The surface that the binder covers lies at the end of the last helix of the target, a GAF domain-containing protein from Burkholderiales. It extends into the loop beyond that helix and takes in a short stretch from earlier in the chain. The binder is a three-helix minibinder of 64 residues. All structures and effects on binding described here are a prediction model's estimates, plausible but unmeasured.

Target sequence: MTQKPNELKRLEELRRLMILDSTEERDYNDITRLASGLCDAPISLITLVDSDRQWFKSKVGLSISDTPRQWSFCSHAIEEPDKVFVVTDATKDDRFKDNPLVTGNPNIRFYAGAPLVTPSGEAIGSLCVMDSKPRDLAPEKLQELQLLASQVVSMMEKRAEFLGLFEQDKSSDNPV

Starting binder sequence: PDLTPEEQIELAAELYIELNGVPEDVMEEARALKEELRRRGMSQREQVRGLAAFARRVAAEAAQ

This is the structural model for those sequences.
């Protein structure tokens, strides 16, 4: 097995949310549009980090729906759940300078990602903004991104609760 | 015929999307229905029908 024990718990939380590969939803798109506007960034994503890919629940400024996990900036953001992960110029970062999203379209230079942290403490993805120009964000913008990320988690938890009410009981008796 | 477990979840997801998120009063009603069905010891078949009927009713009311 190539995954760490903490990774298994994180993936269980991701699966519990029943969010991967779900249909596009307007309220998530409202959040990415707001993040893009607040940060004046052309790209914003709600990204879920699965075991081998990242998948976009919502996207502004990109047309693709997923990438291999190896291309993910978000996969680094989830390693420190209490901080916004910031890369001011990806071409100057050994982790990202050879990344296909950096060397080719959309030619990413800047990334800021606020982890999506469930109540159990697991970071399942990020709400992020990206730009093809090097830059930074003021501390108050980082805080605003974190607040939006917490709203995304609240929305996902409510969604999962509702769907869960419709789950069939595994151990229910079947009368004859 | 009765919905499969997968079809049951799909019905809930479709309702969630149609409502653009579930209002708290609808959520409370869904919780109460699930609890009542379990408390009454309803068969799995009866629970599936009850939840499906609830979802269809809420969807119909939202369309008005």
């Amino acid at each position: 097995m190539t995954q760490k024990p903490n990774e298994l718990k994180r993936l269980e939380e991701l699966r519990r949310l029943m969010i991967l590969d779900s249909t596009e939803e307007r309220d998530y798109n409202d959040i990415t549009r707001l993040a893009s506007g607040l940060c004046d960034a052309p790209i914003s994503l709600i990204t879920l980090v699965d075991s081998d890919r990242q998948w976009f629940k919502s996207k502004v400024g990109l047309s693709i729906s997923d990438t291999p996990r190896q291309w993910s900036f978000c996969s680094h953001a989830i390693e420190e759940p209490d901080k916004v992960f910031v890369v001011t110029d990806a071409t100057k970062d050994d982790r990202f300078k050879d990344n296909p999203l950096v060397t080719g379209n959309p030619n990413i230079r800047f990334y800021a990602g606020a982890p999506l942290v469930t109540p159990s403490g697991e970071a399942i993805g990020s709400l992020c903004v990206m730009d093809s120009k090097p830059r930074d964000l003021a501390p108050e913008k980082l805080q605003e991104l974190q607040l939006l990320a917490s709203q995304v988690v609240s929305m996902m938890e409510k969604r999962a609760e509702f769907l869960g009410l419709f789950e069939q009981d595994k151990s229910s008796d079947n009368p004859v | 015929p009765d919905l499969t477990p997968e079809e049951q979840i799909e019905l809930a997801a479709e309702l969630y999307i149609e409502l653009n998120g579930v209002p708290e009063d609808v959520m409370e009603e869904a919780r109460a229905l699930k609890e009542e069905l379990r408390r009454r010891g309803m068969s799995q078949r009866e629970q599936v029908r009850g939840l499906a009927a609830f979802a269809r009713r809420v969807a119909a009311e939202a369309a008005q």

At the outset, the binder's Ala12, Leu15, Tyr16, Val22 and Met27 surround the target's Phe162, while its Gln8, Ile9, Ala12, Leu51 and Ala55 meet the target's Phe166. Binder residues Arg31 and Arg38 form salt bridges with the target's Glu161 and Asp169, respectively. Each variant is made from, and compared with, the working design, meaning the best one so far.

The first variant, E24Q/F54Y/A55R, ranks far worse and has no reliable predicted pose. In the starting binder, Glu24 only grazes the target's Lys158, while Phe54 brushes the target's Phe166 and Ala55 rests against it. A long, charged arginine may fit poorly beside that ring, but the three mutations cannot be judged separately.

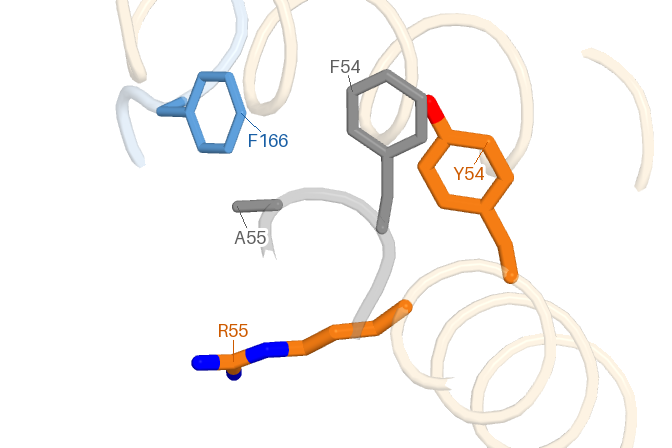
A55R and F54Y near the target's Phe166, overlaid on the earlier pose, with old side chains gray, new ones orange and target residues blue. These views use one predicted model apiece and draw its polar contacts as dashes; the description keeps to bonds found in a majority of the models.

S43R is predicted to impair binding severely. Ser43, in the loop before the binder's third helix, has no persistent contact with the target, and the arginine variant cannot be placed with confidence. The contacts do not explain this result.

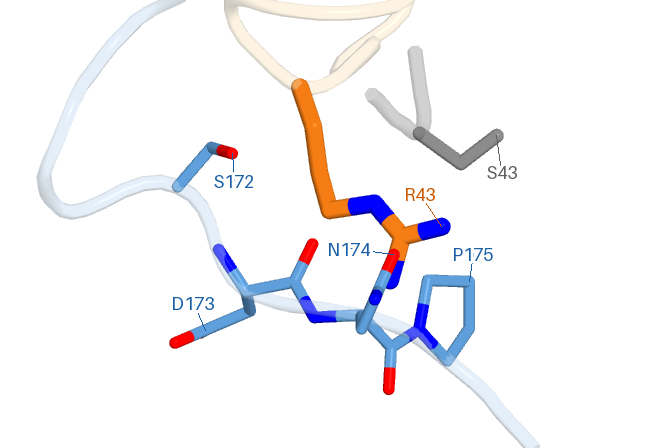
S43R overlaid on the earlier pose, with the target's Ser172, Asp173, Asn174 and Pro175.

With A30H, the design ranks much worse. Ala30, on the binder's second helix, lightly touches the target's Phe162 and Leu165, and no dependable complex emerges once it is replaced. The gap beside these hydrophobic residues is probably too narrow for a polar imidazole ring.

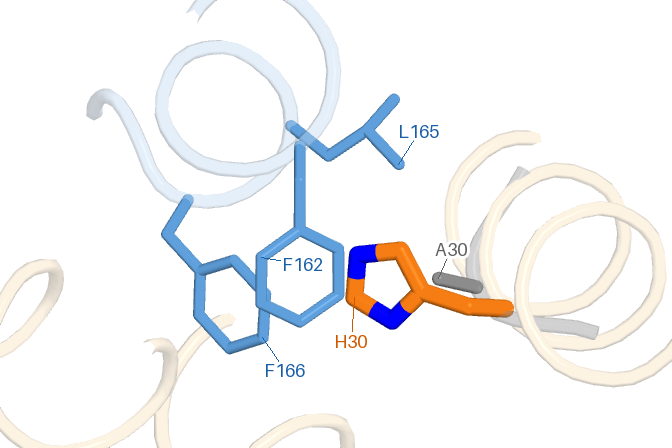
A30H overlaid on the earlier pose, with the target's Phe162, Leu165 and Phe166.

P5L/A13L/Q44R also ranks far below the working design, and its pose is uncertain. Before mutation, the binder's Pro5 and Gln44 both lie against the target's Gln168, Gln44 hydrogen-bonds to the backbone of Asp169, and Ala13 just reaches Leu163. Any of the three larger side chains could be responsible.

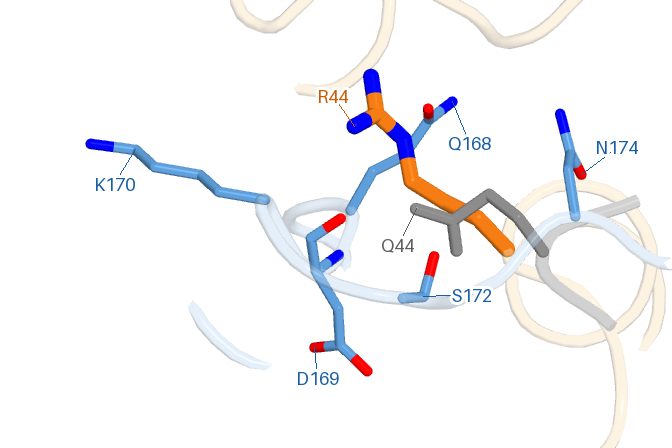
Q44R overlaid on the earlier pose, with the target's Gln168, Asp169, Lys170, Ser172 and Asn174.

A12F brings a large predicted loss of binding. Ala12, on the binder's first helix, nestles among the target's Phe162, Leu163 and Phe166, whereas the phenylalanine variant has no trustworthy arrangement. An aromatic ring matches this patch chemically, so the likely difficulty is its size.

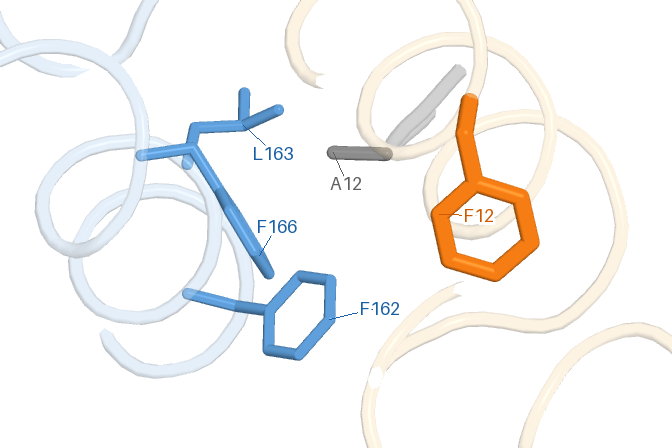
A12F with the target's Phe162, Leu163 and Phe166.

A12R likewise ranks far worse, leaving the binder without a well-defined position. Arginine would put both bulk and charge where the alanine methyl group meets the same hydrophobic residues, and burying a charge without a partner is generally costly.

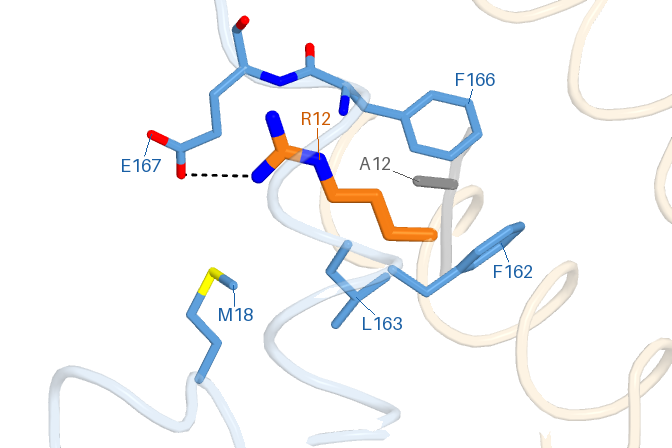
A12R with the target's Met18, Phe162, Leu163, Phe166 and Glu167.

I9V/A30P/L51P is predicted to weaken binding greatly, and the model settles on no convincing complex. The original binder residues all face the site: Ile9 contacts the target's Phe166 and Glu167, Ala30 skims Phe162 and Leu165, and Leu51 leans on Phe166. Proline cannot donate a helical backbone hydrogen bond, so the second and third helices may be distorted, although no mutation is tested alone.

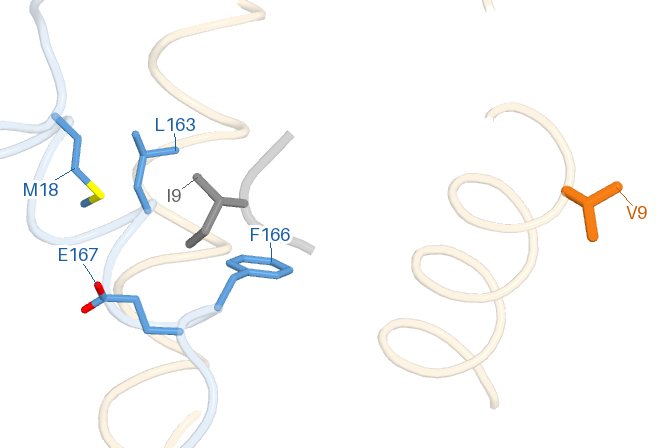
I9V overlaid on the earlier pose, with the target's Met18, Leu163, Phe166 and Glu167.

A12M falls far down the ranking. The alanine's close fit against the target's Phe162, Leu163 and Phe166 gives way to an unreliable pose. Methionine is uncharged and flexible, which strengthens the inference that this position simply lacks room.

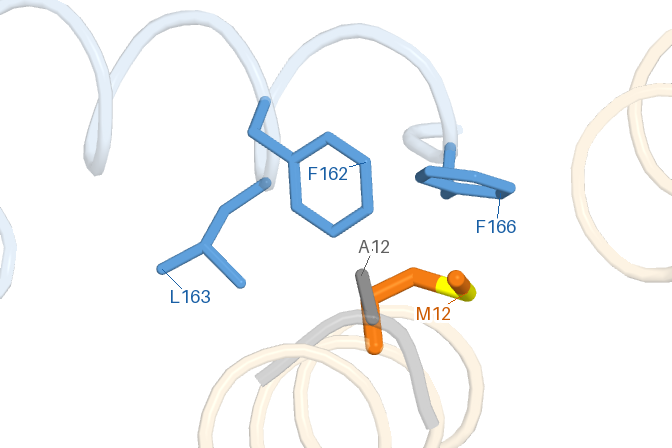
A12M with the target's Phe162, Leu163 and Phe166.

For P5E, the prediction is a severe impairment of binding. Pro5 sits at the start of the binder's first helix, against the target's Gln168, and the glutamate variant cannot be positioned reliably. Losing the rigid ring may matter, as may adding a negative charge near the target's Glu167 and Asp169.

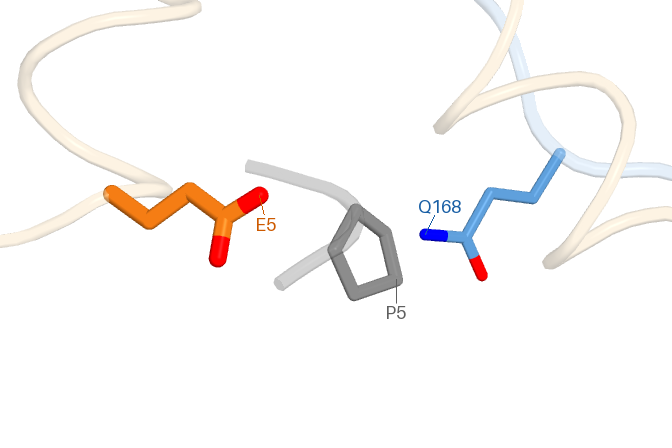
P5E overlaid on the earlier pose, with the target's Gln168.

V48I ranks better and becomes the working design. Both valine and isoleucine at this position on the binder's third helix rest against the target's Gln168. The partner is unchanged, so the extra carbon presumably fills the space a little more completely while preserving the branched, nonpolar shape.

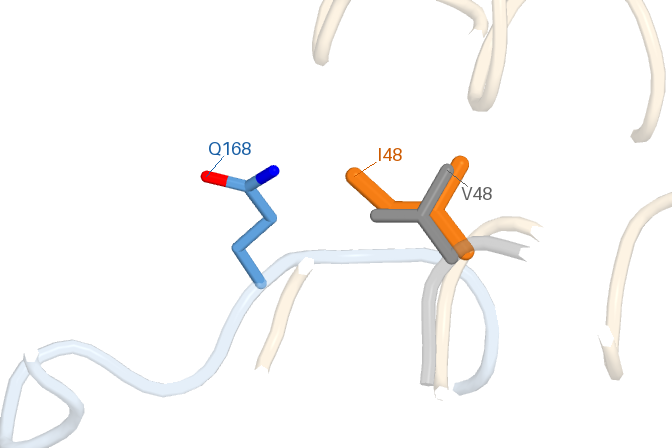
V48I with the target's Gln168.

On this new background, A12L ranks far worse. The binder's Ala12 now contacts the target's Leu163 and Phe166, and leucine yields no credible pose. Leucine suits both helices and hydrophobic surfaces, so excess volume is again the likeliest cause.

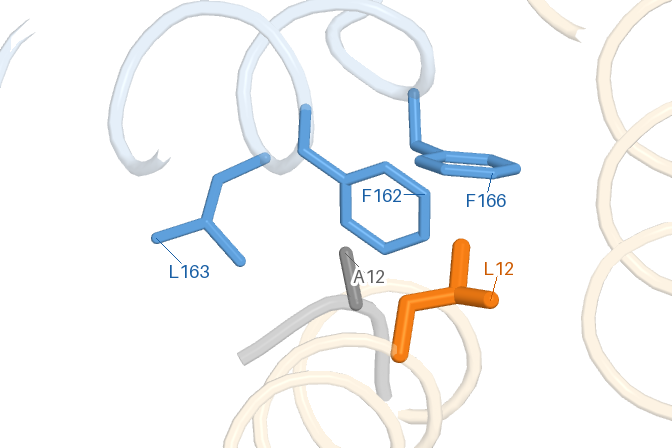
A12L with the target's Phe162, Leu163 and Phe166.

A12I is also expected to impair binding heavily, with the placement of the binder left in doubt. Isoleucine branches right next to the backbone, and would probably crowd the target's Leu163 and Phe166 where alanine fits between the chains.

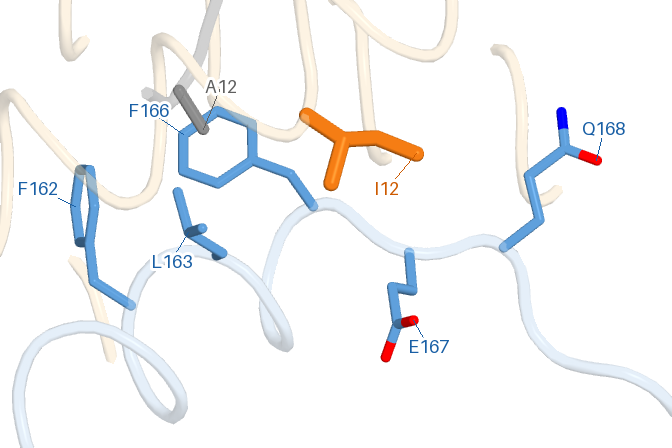
A12I overlaid on the earlier pose, with the target's Phe162, Leu163, Phe166, Glu167 and Gln168.

A13S/V22E/L51I ranks well below the working design, a large loss that leaves no dependable pose. Beforehand, the binder's Ala13 grazes the target's Leu163 and its Leu51 contacts Phe166. Val22, in the binder's first loop, lies against the target's Phe162 and hydrogen-bonds to Lys158 through the backbone. A carboxylate beside Phe162 is a plausible culprit, but the other mutations may contribute.

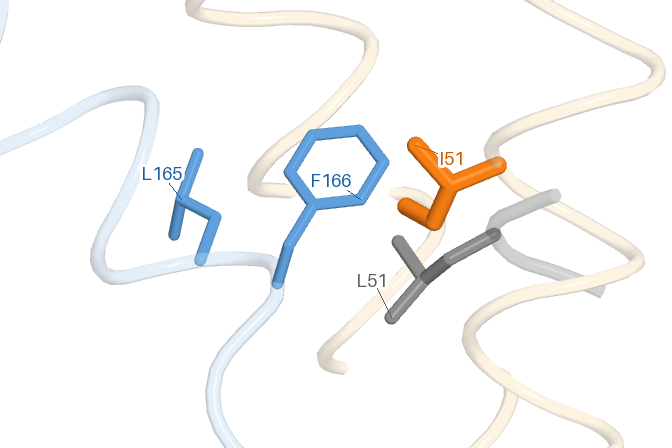
L51I overlaid on the earlier pose, with the target's Leu165 and Phe166.

A12F, now in the presence of Ile48, again ranks far worse. No secure pose replaces the one in which alanine meets the target's Leu163 and Phe166. The change on the binder's third helix apparently creates no room for a ring on the first.

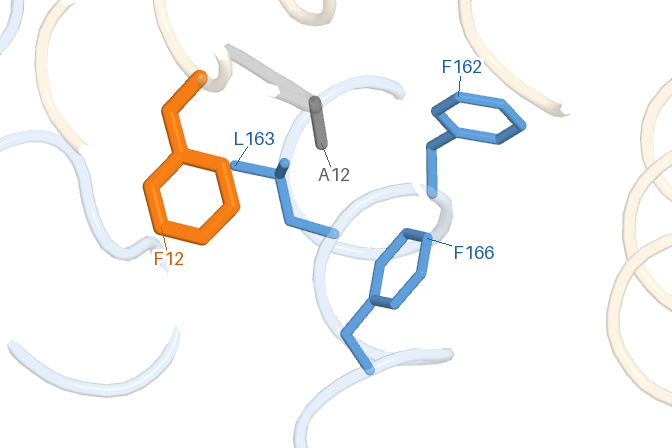
A12F with the target's Phe162, Leu163 and Phe166.

M27F is predicted to reduce binding sharply. Met27, on the binder's second helix, lies along the target's Lys158, Glu161 and Phe162, and the phenylalanine variant has no well-supported position. A slender, flexible chain can probably follow this surface in a way that a rigid ring cannot.

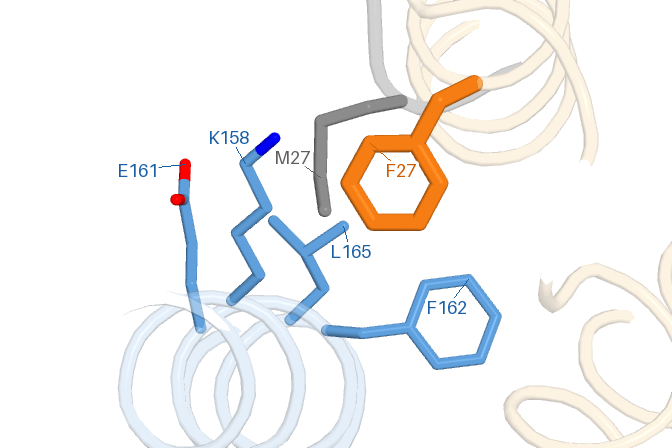
M27F with the target's Lys158, Glu161, Phe162 and Leu165.

L51Q is predicted to improve binding and is carried forward. Leucine at this third-helix position offers only packing against the target's Phe166. Glutamine keeps that contact and adds hydrogen bonds to Gln168 and to the backbone of Leu165. Backbone groups are often left unpaired where a helix ends, which may explain why an amide suits this spot.

The surrounding interface shifts as well. The binder's Ala30 settles against the target's Leu165, and its Gln47 contacts Gln168 and bonds to the backbone of Asp169. Meanwhile, the binder's Pro5 loses touch with Gln168, and its Lys34 gives up a hydrogen bond to the Leu165 backbone.

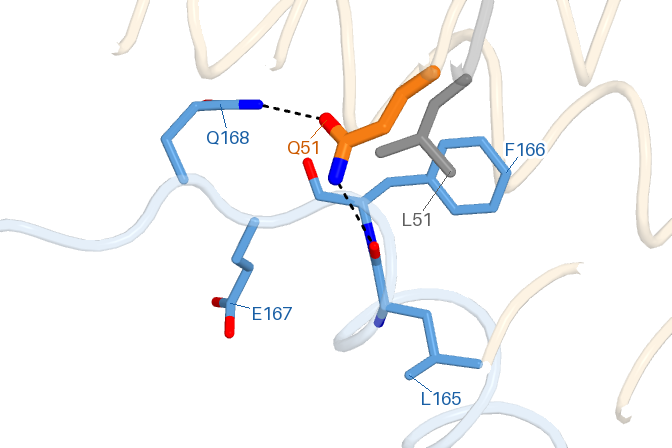
L51Q with the target's Leu165, Phe166, Glu167 and Gln168.

Q8L/D25E/Q47R ranks better, and all three mutations enter the working design. On the binder's first helix, Leu8 meets the target's Phe166 as glutamine did, but with a wholly nonpolar side chain. Binder position 25 has no lasting target contact as either aspartate or glutamate. Arg47 exchanges the glutamine's packing on the target's Gln168 and its bond to the Asp169 backbone for a hydrogen bond to Gln168.

Elsewhere, the binder's Pro5 regains Gln168, its Ala30 loses its packing on Leu165, and its Lys34 loses a bond to the Glu167 backbone and a salt bridge with Asp169. Better burial of Phe166 and a positive charge near the acidic loop are both reasonable explanations, but neither is isolated.

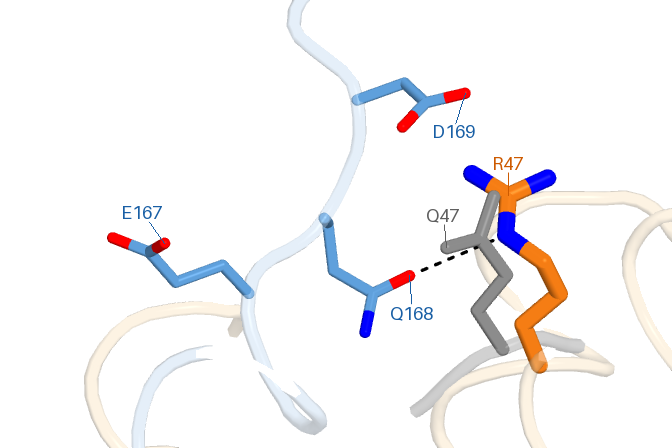
Q47R with the target's Glu167, Gln168 and Asp169.

With I17A, predicted binding improves, and the mutation is retained. Ile17, on the binder's first helix, contacts the target's Thr23 and Glu25, while alanine reaches only Glu25. In exchange, the binder's Tyr16 gains a hydrogen bond to the backbone of the target's Arg159, and its Asn20 rests on Asp27 and bonds to that residue's backbone. Removing a bulky hydrophobic group from this polar edge may let its neighbours approach more closely.

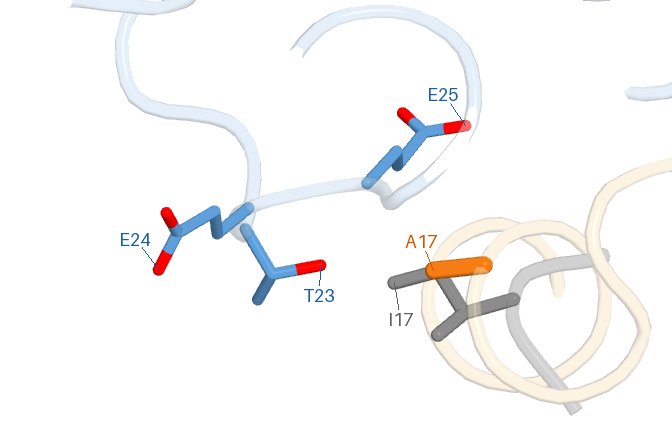
I17A with the target's Thr23, Glu24 and Glu25.

M27R ranks far worse than the working design. The binder's methionine lies against the target's Glu161 and Phe162, and with arginine the pose becomes unreliable, despite the possibility of pairing with the glutamate. Taken with M27F, this suggests that the position needs a side chain that is both slim and nonpolar.

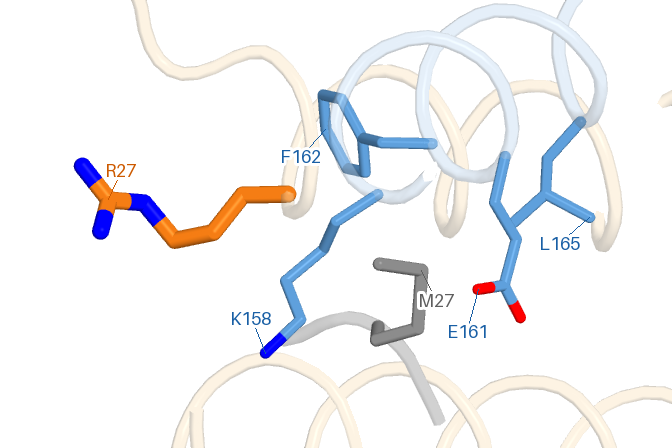
M27R overlaid on the earlier pose, with the target's Lys158, Glu161, Phe162 and Leu165.

The best design overall therefore carries Q8L/I17A/D25E/Q47R/V48I/L51Q. It ranks far better than the starting binder, and its interface is predicted with confidence.

Final binder sequence: PDLTPEELIELAAELYAELNGVPEEVMEEARALKEELRRRGMSQRERIRGQAAFARRVAAEAAQ

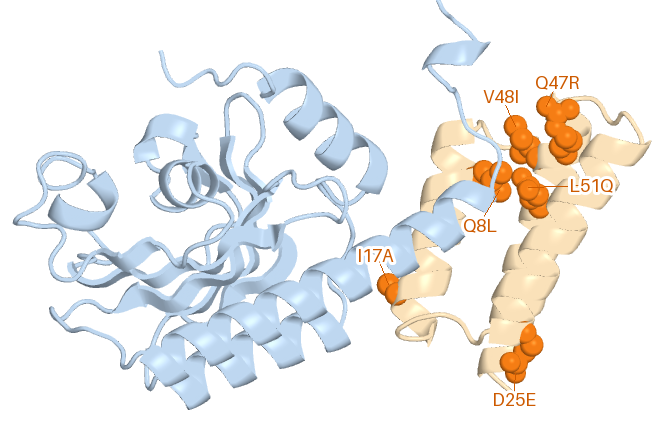
The final complex, with the target pale blue, the binder pale orange and the side chains that differ from the start as orange spheres.

For this target, the predictions favor a close, largely nonpolar fit around its two phenylalanines. In the final model, the binder's Leu15, Tyr16, Val22 and Met27 enclose Phe162, while its Leu8, Ile9, Ala12, Gln51 and Phe54 surround Phe166. Binder position 12 is best left as alanine, since every larger residue tried there ranks far worse. The models also prefer alanine to histidine at position 30, beside the target's Leu165, and methionine to a ring or a charge at position 27.

Around this core, the predictions favor polar groups with specific partners. The binder's Gln51 ends up bonded to the backbone of the target's Leu165 and Glu167, its Tyr16 to that of Arg159, and its Asn20 to that of Asp27. Its Arg31 and Arg47 form salt bridges with Glu161 and Glu167, respectively, although the separate value of each is untested. Isoleucine is preferred at binder position 48, which now lies against the target's Glu167, and a small residue at position 17, facing Glu25. The changes that the predictions argue against are glutamate in place of the binder's Pro5, arginine at its position 43, and above all added bulk where the binder already sits tightly against the target's hydrophobic patch.